Researcher: The target is a STAS domain-containing protein from an unclassified Streptomyces: MATSGFLRQALEIGADGSTGRLVLDFSGVIFMDSSGISVLAAARRDAASAGGWIRMASLRAPARRVVEIVGLDTVIPCYPTLSRALLS

The starting design is an 89-residue minibinder: MIYLLNNGGILYRIEELPKDPEGKRPLRIVAHGSAETHMLQLTIIVQYPEEVFEEALREIRRLGRPVSEAEAEAILEERRRRIEELLAQ

The predicted pose of the binder on its target:
Amino acid sequence: MATSGFLRQALEIGADGSTGRLVLDFSGVIFMDSSGISVLAAARRDAASAGGWIRMASLRAPARRVVEIVGLDTVIPCYPTLSRALLS
Amino acid sequence: MIYLLNNGGILYRIEELPKDPEGKRPLRIVAHGSAETHMLQLTIIVQYPEEVFEEALREIRRLGRPVSEAEAEAILEERRRRIEELLAQ
């Protein structure tokens, strides 16, 4: 689906292993499906392999519901705002 | 400010932010969706240790071709107009 392709390409920036620490602001992501969830799970594993972490912020209700149903929020911390994700 | 357009049509707007309290150099990267995903935007804050920052930036620049600020704004304006047309149907 187009959303997972967008996420995969956008997250290539964090894939080089040298960064390790990413905060993703989802305020501009209006929906998400299971393919998008798979992309995020892979990104979390890649960040962990680099010794870093990934955080999600500002999930909208449709995407947040999917994230919560599949339990991704139990392995990727989710914050209501970008500011809160950055301060943690 | 760096603007990159990748082969898939994603426009990246990249700016360096002030160093964080640990001395790392953050980038704010806004990925704007292509013509097919034009309603999607993801903001990524990534933090680099000083010693790897320049190498990391070189790798990021390889993700797409550089475009001017004027070209980037024109692309985004056309995509916004497209959204408005679709919503008006």

Where do they meet?

Modeller: The binder's fourth strand pairs with the target's strand at Arg21 to Asp25 and reaches the loop ending at Phe31. Other binder side chains cover the target helix carrying Phe6, Ala10 and Ile13. All structures and outcomes here are computed, with no experiment to confirm them.

Researcher: The first mutant combines Lys24Trp and Gln41Glu. Binder Lys24 lies near the target's similarly charged Arg21, and Gln41 shares a backbone hydrogen bond with target Gly28. Does it match, exceed or fall short of the starting design?

Modeller: Its predicted binding exceeds it, making this the baseline. Trp24 rests against Arg21, and Glu41 keeps the backbone bond. Trading repulsion for an aromatic contact plausibly helps, though neither change is tested alone.

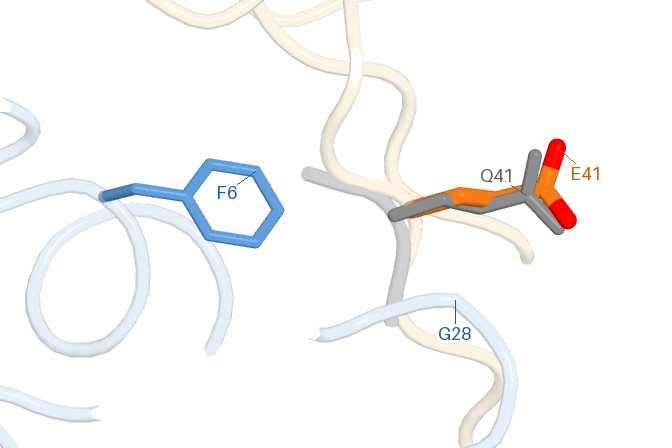
Gln41Glu near target Phe6 and Gly28, with the old side chain gray, the new one orange and target residues blue. These views use one predicted model apiece and draw its polar contacts as dashes; the text follows the consensus of the predictions, so the two can differ.

Researcher: Binder Tyr12 hydrogen-bonds to the target's Gln9 backbone and touches Ile13. I can only afford mutants that improve binding. Does Tyr12Leu qualify?

Modeller: It doesn't; predicted binding goes down, and Tyr12 stays. Leucine still touches Ile13 but has no hydroxyl for the hydrogen bond, the likely cost.

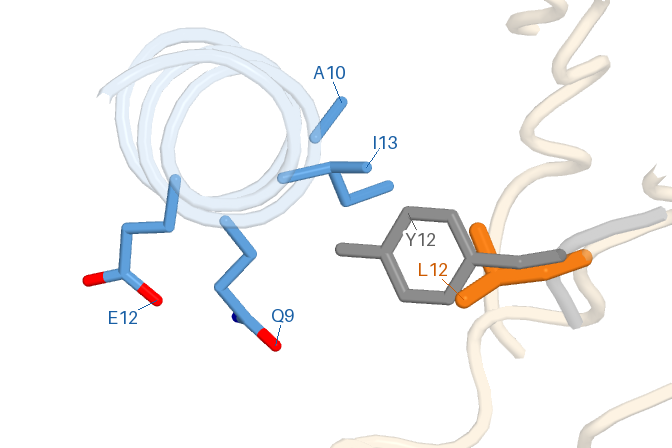
Tyr12Leu beside target Gln9, Ala10, Glu12 and Ile13.

Researcher: Are His38Arg and Val46Ile worth trying together? Binder His38, in a loop, has no lasting contact, while Val46 meets target Thr19 and Leu22.

Modeller: Probably, yes. A gain is predicted, and both join the baseline. Ile46 meets target Ile13 instead, Arg38 finds no stable partner, and binder Thr37 picks up target Ala2. The larger isoleucine may suit the hydrophobic helix face, but the credit can't be divided.

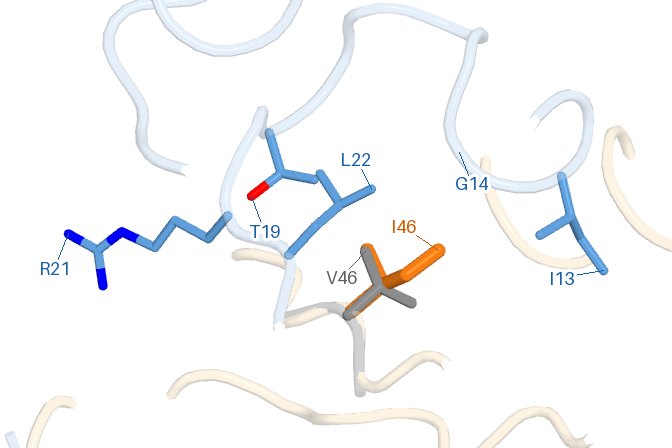
Val46Ile among target Ile13, Gly14, Thr19, Arg21 and Leu22.

Researcher: Binder Leu40, in that same loop, touches target Thr3 and Phe6. Would Leu40Gln lose grip?

Modeller: No, its modelled grip tightens, so it enters the baseline. Gln40 keeps Phe6, reaches Ile30 and hydrogen-bonds to the target backbone at Ile30 and Phe31. A longer, unbranched side chain probably fits this loop better. Other contacts shift too: binder Tyr12 gains a bond to target Ala10, while binder Asn6 loses its bond to Gln9.

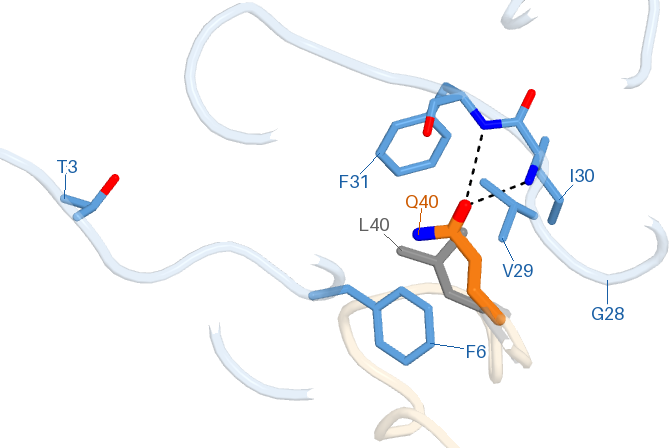
Leu40Gln with target Thr3, Phe6 and Gly28 through Phe31.

Researcher: Binder Asp20 only grazes target Arg21. Would I regret ordering Asp20Glu?

Modeller: Not really; predicted binding is about unchanged, and the baseline stands. Glu20 makes no consistent contact. Binder Glu22 loses its salt bridge to Arg21, suggesting that this exposed pairing contributes little.

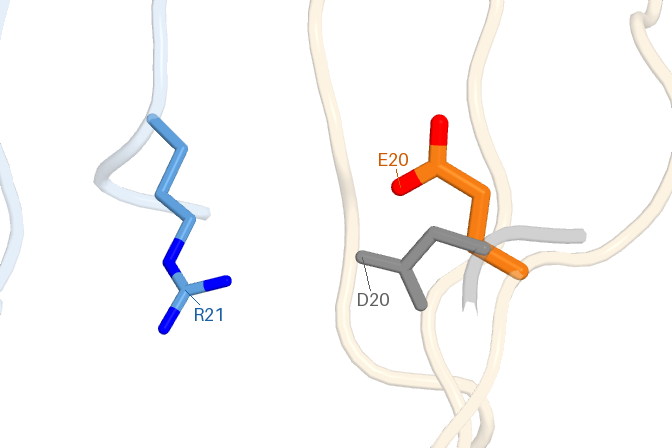
Asp20Glu near target Arg21.

Researcher: Binder Ala31, in the third strand, touches target Ala10, and helical Leu63 touches Ile13. Would Ala31Pro with Leu63Ile bind less well?

Modeller: Yes, far less well in the prediction. Ile63 retains Ile13, but Pro31 scarcely reaches Ala10, binder Tyr12 loses Ala10, and binder Ile10 loses Phe6. Proline may distort the sheet, although either change could contribute.

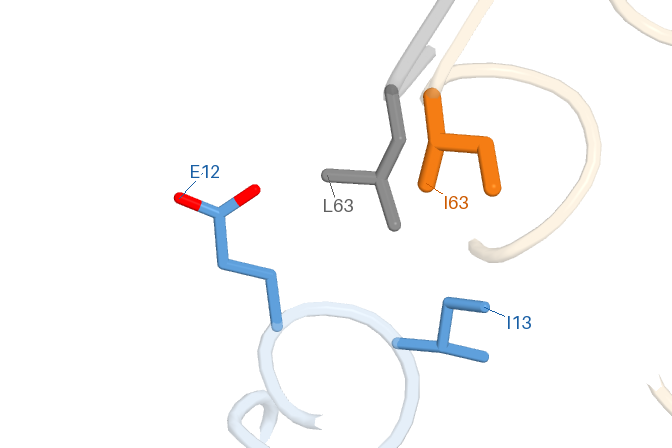
Leu63Ile beside target Glu12 and Ile13.

Researcher: Binder Ile10 lies against target Phe6 and Gln9. How does Ile10Val compare with the baseline?

Modeller: It retains about the same predicted binding and isn't adopted. Valine keeps Gln9 but loses Phe6, which binder Thr37 now touches, perhaps compensating.

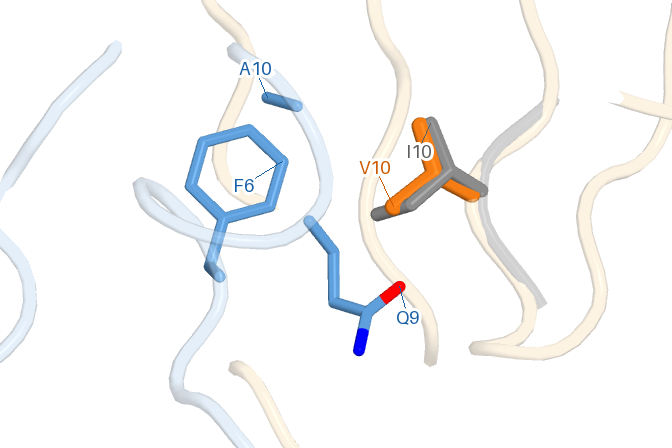
Ile10Val with target Phe6, Gln9 and Ala10.

Researcher: Binder Gly33, in a loop, just brushes target Phe6. Does Gly33Leu earn a place in my budget?

Modeller: No, computed binding drops. Leu33 does engage Phe6, but binder Gln40 loses its packing against Ile30, and Tyr12 its bond to Ala10. The added bulk may displace useful neighbours.

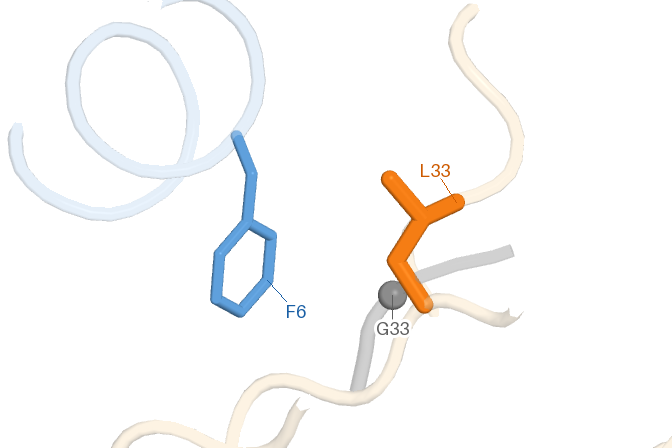
Gly33Leu near target Phe6.

Researcher: Binder Gln40 holds target Phe6, Ile30 and Phe31, and Glu41 bonds to Gly28 through its backbone. Is Gln40Leu with Glu41Ser worthwhile?

Modeller: Probably not; binding is predicted to fall steeply. Both residues make backbone bonds to Gly28, but Leu40 gives up glutamine's contacts. That agrees with the earlier preference for glutamine, though serine's share is unknown.

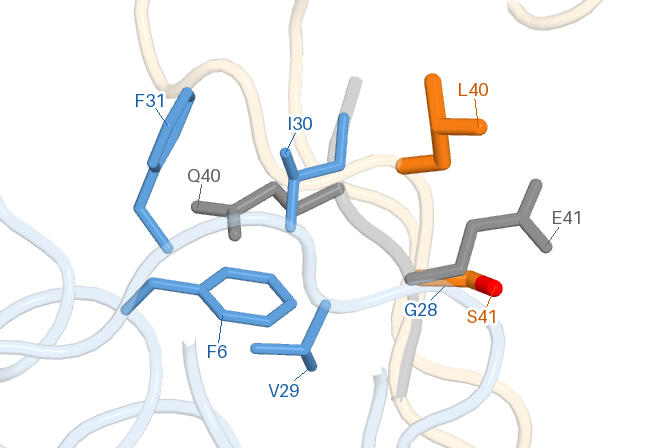
Gln40Leu and Glu41Ser with target Phe6 and Gly28 through Phe31.

Researcher: Now Trp24Phe with Gln40Met, replacing the binder's ring against target Arg21 and its amide at the Ile30 loop. Does the grip loosen?

Modeller: No, the modelled grip stays about level, and the baseline stays too. Phe24 still covers Arg21. Met40 loses the hydrogen bonds but contacts target Phe6, Val29, Ile30 and Phe31, so hydrophobic packing may substitute for them.

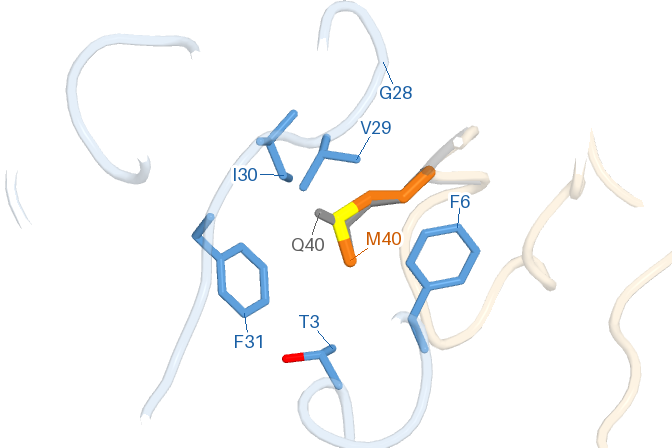
Gln40Met with target Thr3, Phe6 and Gly28 through Phe31.

Researcher: Binder Glu22 forms a salt bridge with target Arg21, and Leu42 sits among target Phe6, Leu7, Leu11, Phe26 and Val29. Would I regret Glu22Lys with Leu42Phe?

Modeller: Probably; predicted binding gets much worse. Lys22 puts positive charge beside Arg21, and Phe42 additionally presses on target Ala10, Leu24 and Asp25. Repulsion, crowding or both could be responsible.

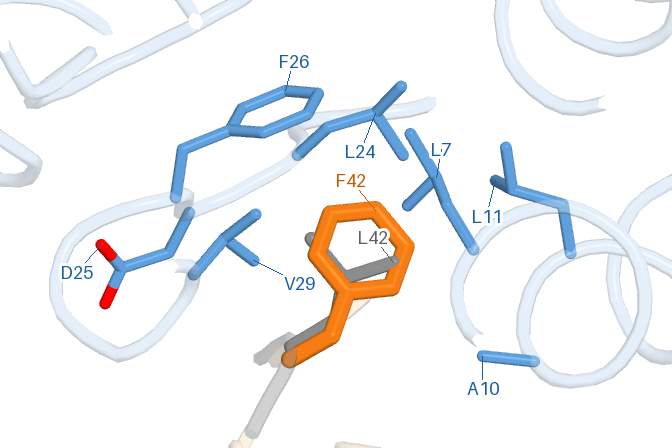
Leu42Phe amid target Leu7, Ala10, Leu11, Leu24, Asp25, Phe26 and Val29.

Researcher: Would Leu42Phe alone, in that hydrophobic pocket, bind less well than the baseline?

Modeller: Yes, far less well by prediction, so it suffices for a large loss. The ring makes the same extra contacts, while binder Tyr12 loses its bond to target Ala10. Phenylalanine probably overfills the pocket; touching more residues needn't mean fitting better.

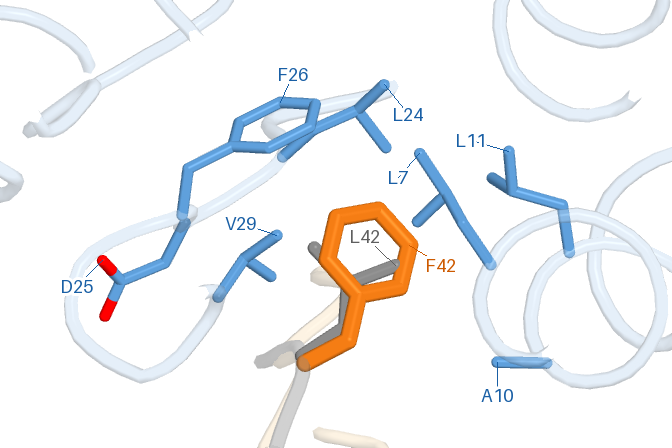
Leu42Phe alone, with target Leu7, Ala10, Leu11, Leu24, Asp25, Phe26 and Val29.

Researcher: Binder Asn6, in the first strand, now only skims target Gln9 and Glu12. Where does Asn6Ser stand?

Modeller: About level in predicted binding, so Asn6 remains. Serine has no regular target contact, and there was apparently little to lose.

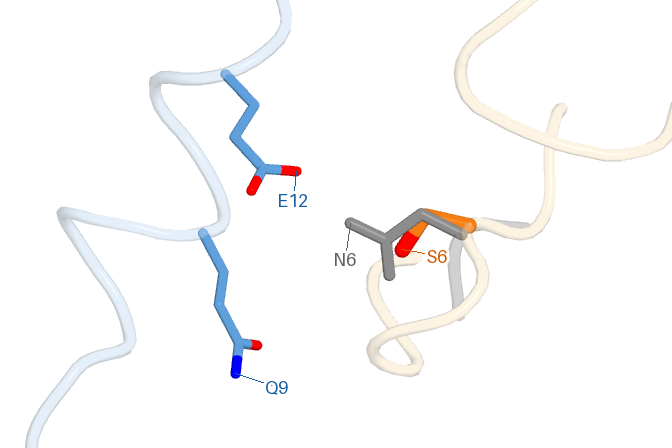
Asn6Ser near target Gln9 and Glu12.

Researcher: Binder Tyr12 bonds to the target backbone at Gln9 and Ala10, and both it and helical Ile60 touch Ile13. Does Tyr12Val with Ile60Leu qualify as an improvement?

Modeller: It doesn't; computed binding declines. Both new residues hardly reach Ile13, and the tyrosine's bonds disappear. That echoes Tyr12Leu, though Leu60 may add to the loss.

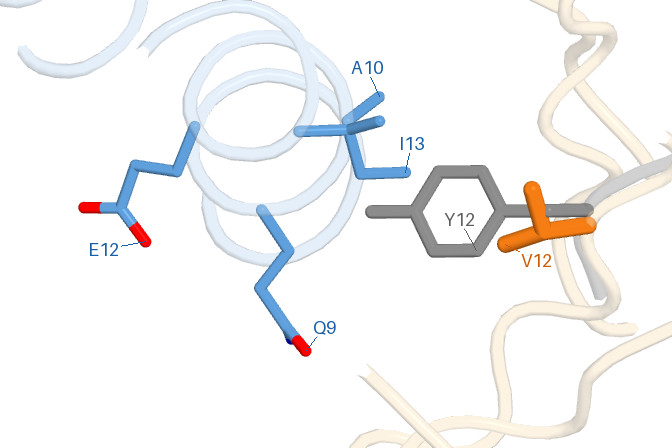
Tyr12Val beside target Gln9, Ala10, Glu12 and Ile13.

Researcher: Binder Ile45 pairs its backbone with target Val23 and touches Leu86. Is Ile45Pro worth making?

Modeller: Probably not; a fall in binding is predicted. Proline keeps Leu86 and a backbone bond to Val23, but binder Tyr12 loses target Ala10 and Leu42 loses Leu7. With its constrained ring and no backbone NH, proline may upset the strand pairing.

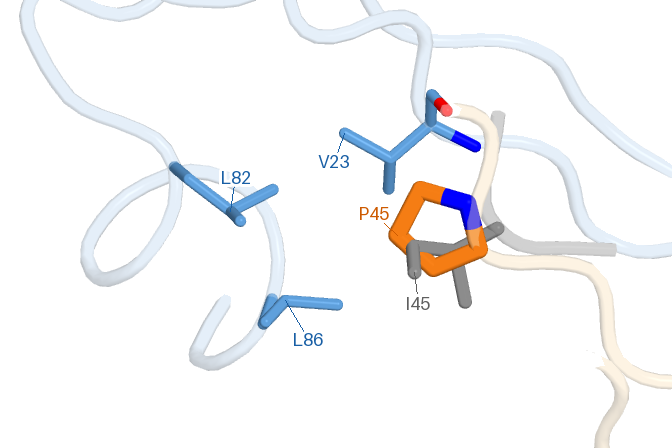
Ile45Pro with target Val23, Leu82 and Leu86.

Researcher: Glu22Arg with Gln40Ile replaces the binder's salt-bridge partner for target Arg21 and its link to Phe6, Ile30 and Phe31. Would that lose grip?

Modeller: Yes, the modelled grip loosens greatly. Arg22 settles on no partner, and Ile40 only brushes target Gly28. Like leucine, branched isoleucine seems unable to reach Ile30, but the charge reversal could matter too.

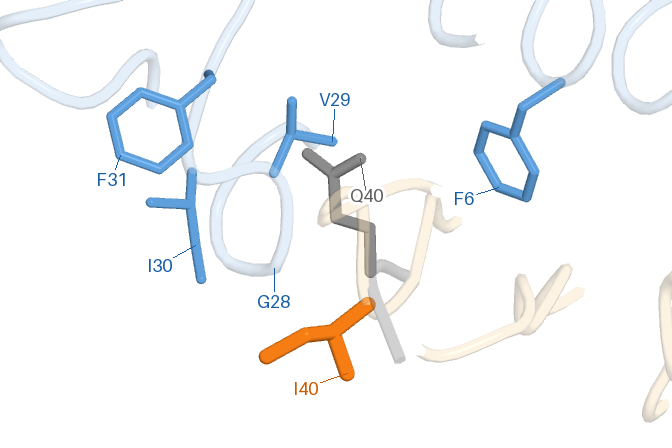
Gln40Ile with target Phe6 and Gly28 through Phe31.

Researcher: Binder Ile44, in the pairing strand, contacts target Leu11 and Leu24. Would I regret Ile44Met?

Modeller: Not really; predicted binding holds, though the change isn't kept. Met44 retains Leu24 and loses Leu11, while binder Leu42 also reaches Leu24. This position seems to tolerate another hydrophobic shape.

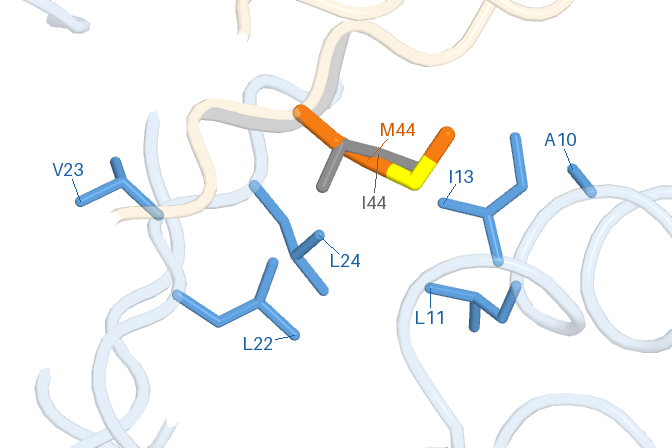
Ile44Met among target Ala10, Leu11, Ile13 and Leu22 through Leu24.

Researcher: Binder Gln47 touches target Arg21 and pairs with its backbone, while Gln40 holds Phe6 and the Ile30 loop. Would Gln40Met with Gln47Leu bind less well?

Modeller: No, about as well in the prediction, leaving the baseline in place. Met40 contacts target Phe6, Val29 and Ile30. Leu47 preserves both Arg21 interactions and adds a backbone bond to Thr19. Backbone pairing probably matters more at 47 than the side chain does.

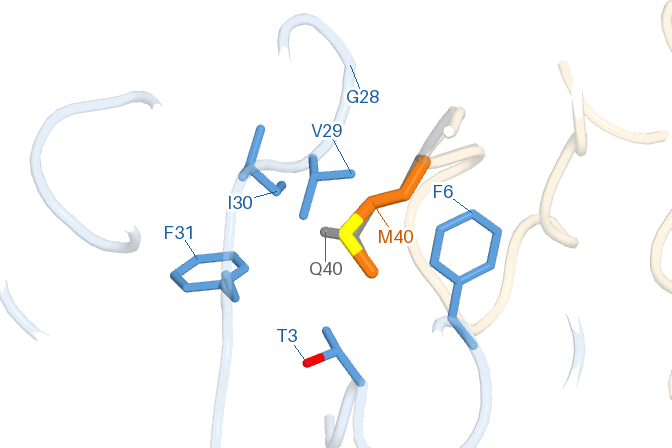
Gln40Met, from the mutant with Gln47Leu, beside target Thr3, Phe6 and Gly28 through Phe31.

Researcher: Which design is best overall?

Modeller: The one carrying Lys24Trp, His38Arg, Leu40Gln, Gln41Glu and Val46Ile. It is predicted to bind far better than the start, with a confidently modelled interface.

Its sequence is: MIYLLNNGGILYRIEELPKDPEGWRPLRIVAHGSAETRMQELTIIIQYPEEVFEEALREIRRLGRPVSEAEAEAILEERRRRIEELLAQ

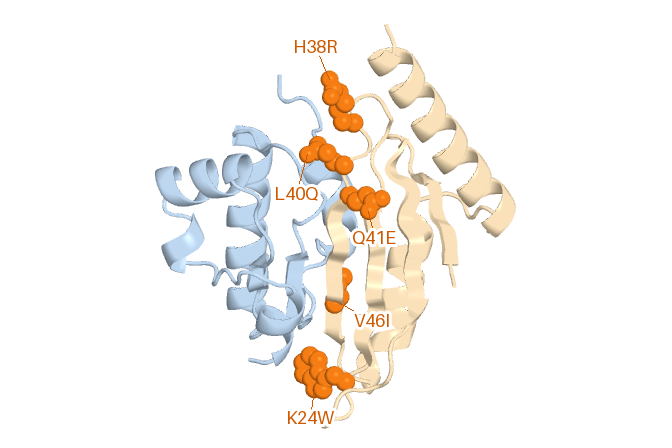
The final complex, with the target pale blue, the binder pale orange and side chains differing from the start as orange spheres.

Researcher: So what does this target want from a binder?

Modeller: The predictions favor a regular strand, with binder residues 41, 43, 45 and 47 bonding to the target backbone at Gly28, Asp25, Val23 and Arg21. They favor leucine at binder position 42 for the hydrophobic pocket, with isoleucine or methionine at 44. Position 40 suits a long, unbranched side chain that reaches target Ile30: glutamine, or apparently methionine. Tyrosine at 12 anchors the target helix through backbone hydrogen bonds, with binder Ile29, Ile60 and Leu63 covering Ile13. An aromatic residue at 24 seems suited to target Arg21.

Avoid phenylalanine at 42, aliphatic replacements for Tyr12, bulk at 33 and proline at 45. Proline at 31, branched side chains at 40 and positive charge near target Arg21 also look unfavorable, though that evidence comes mostly from combined changes.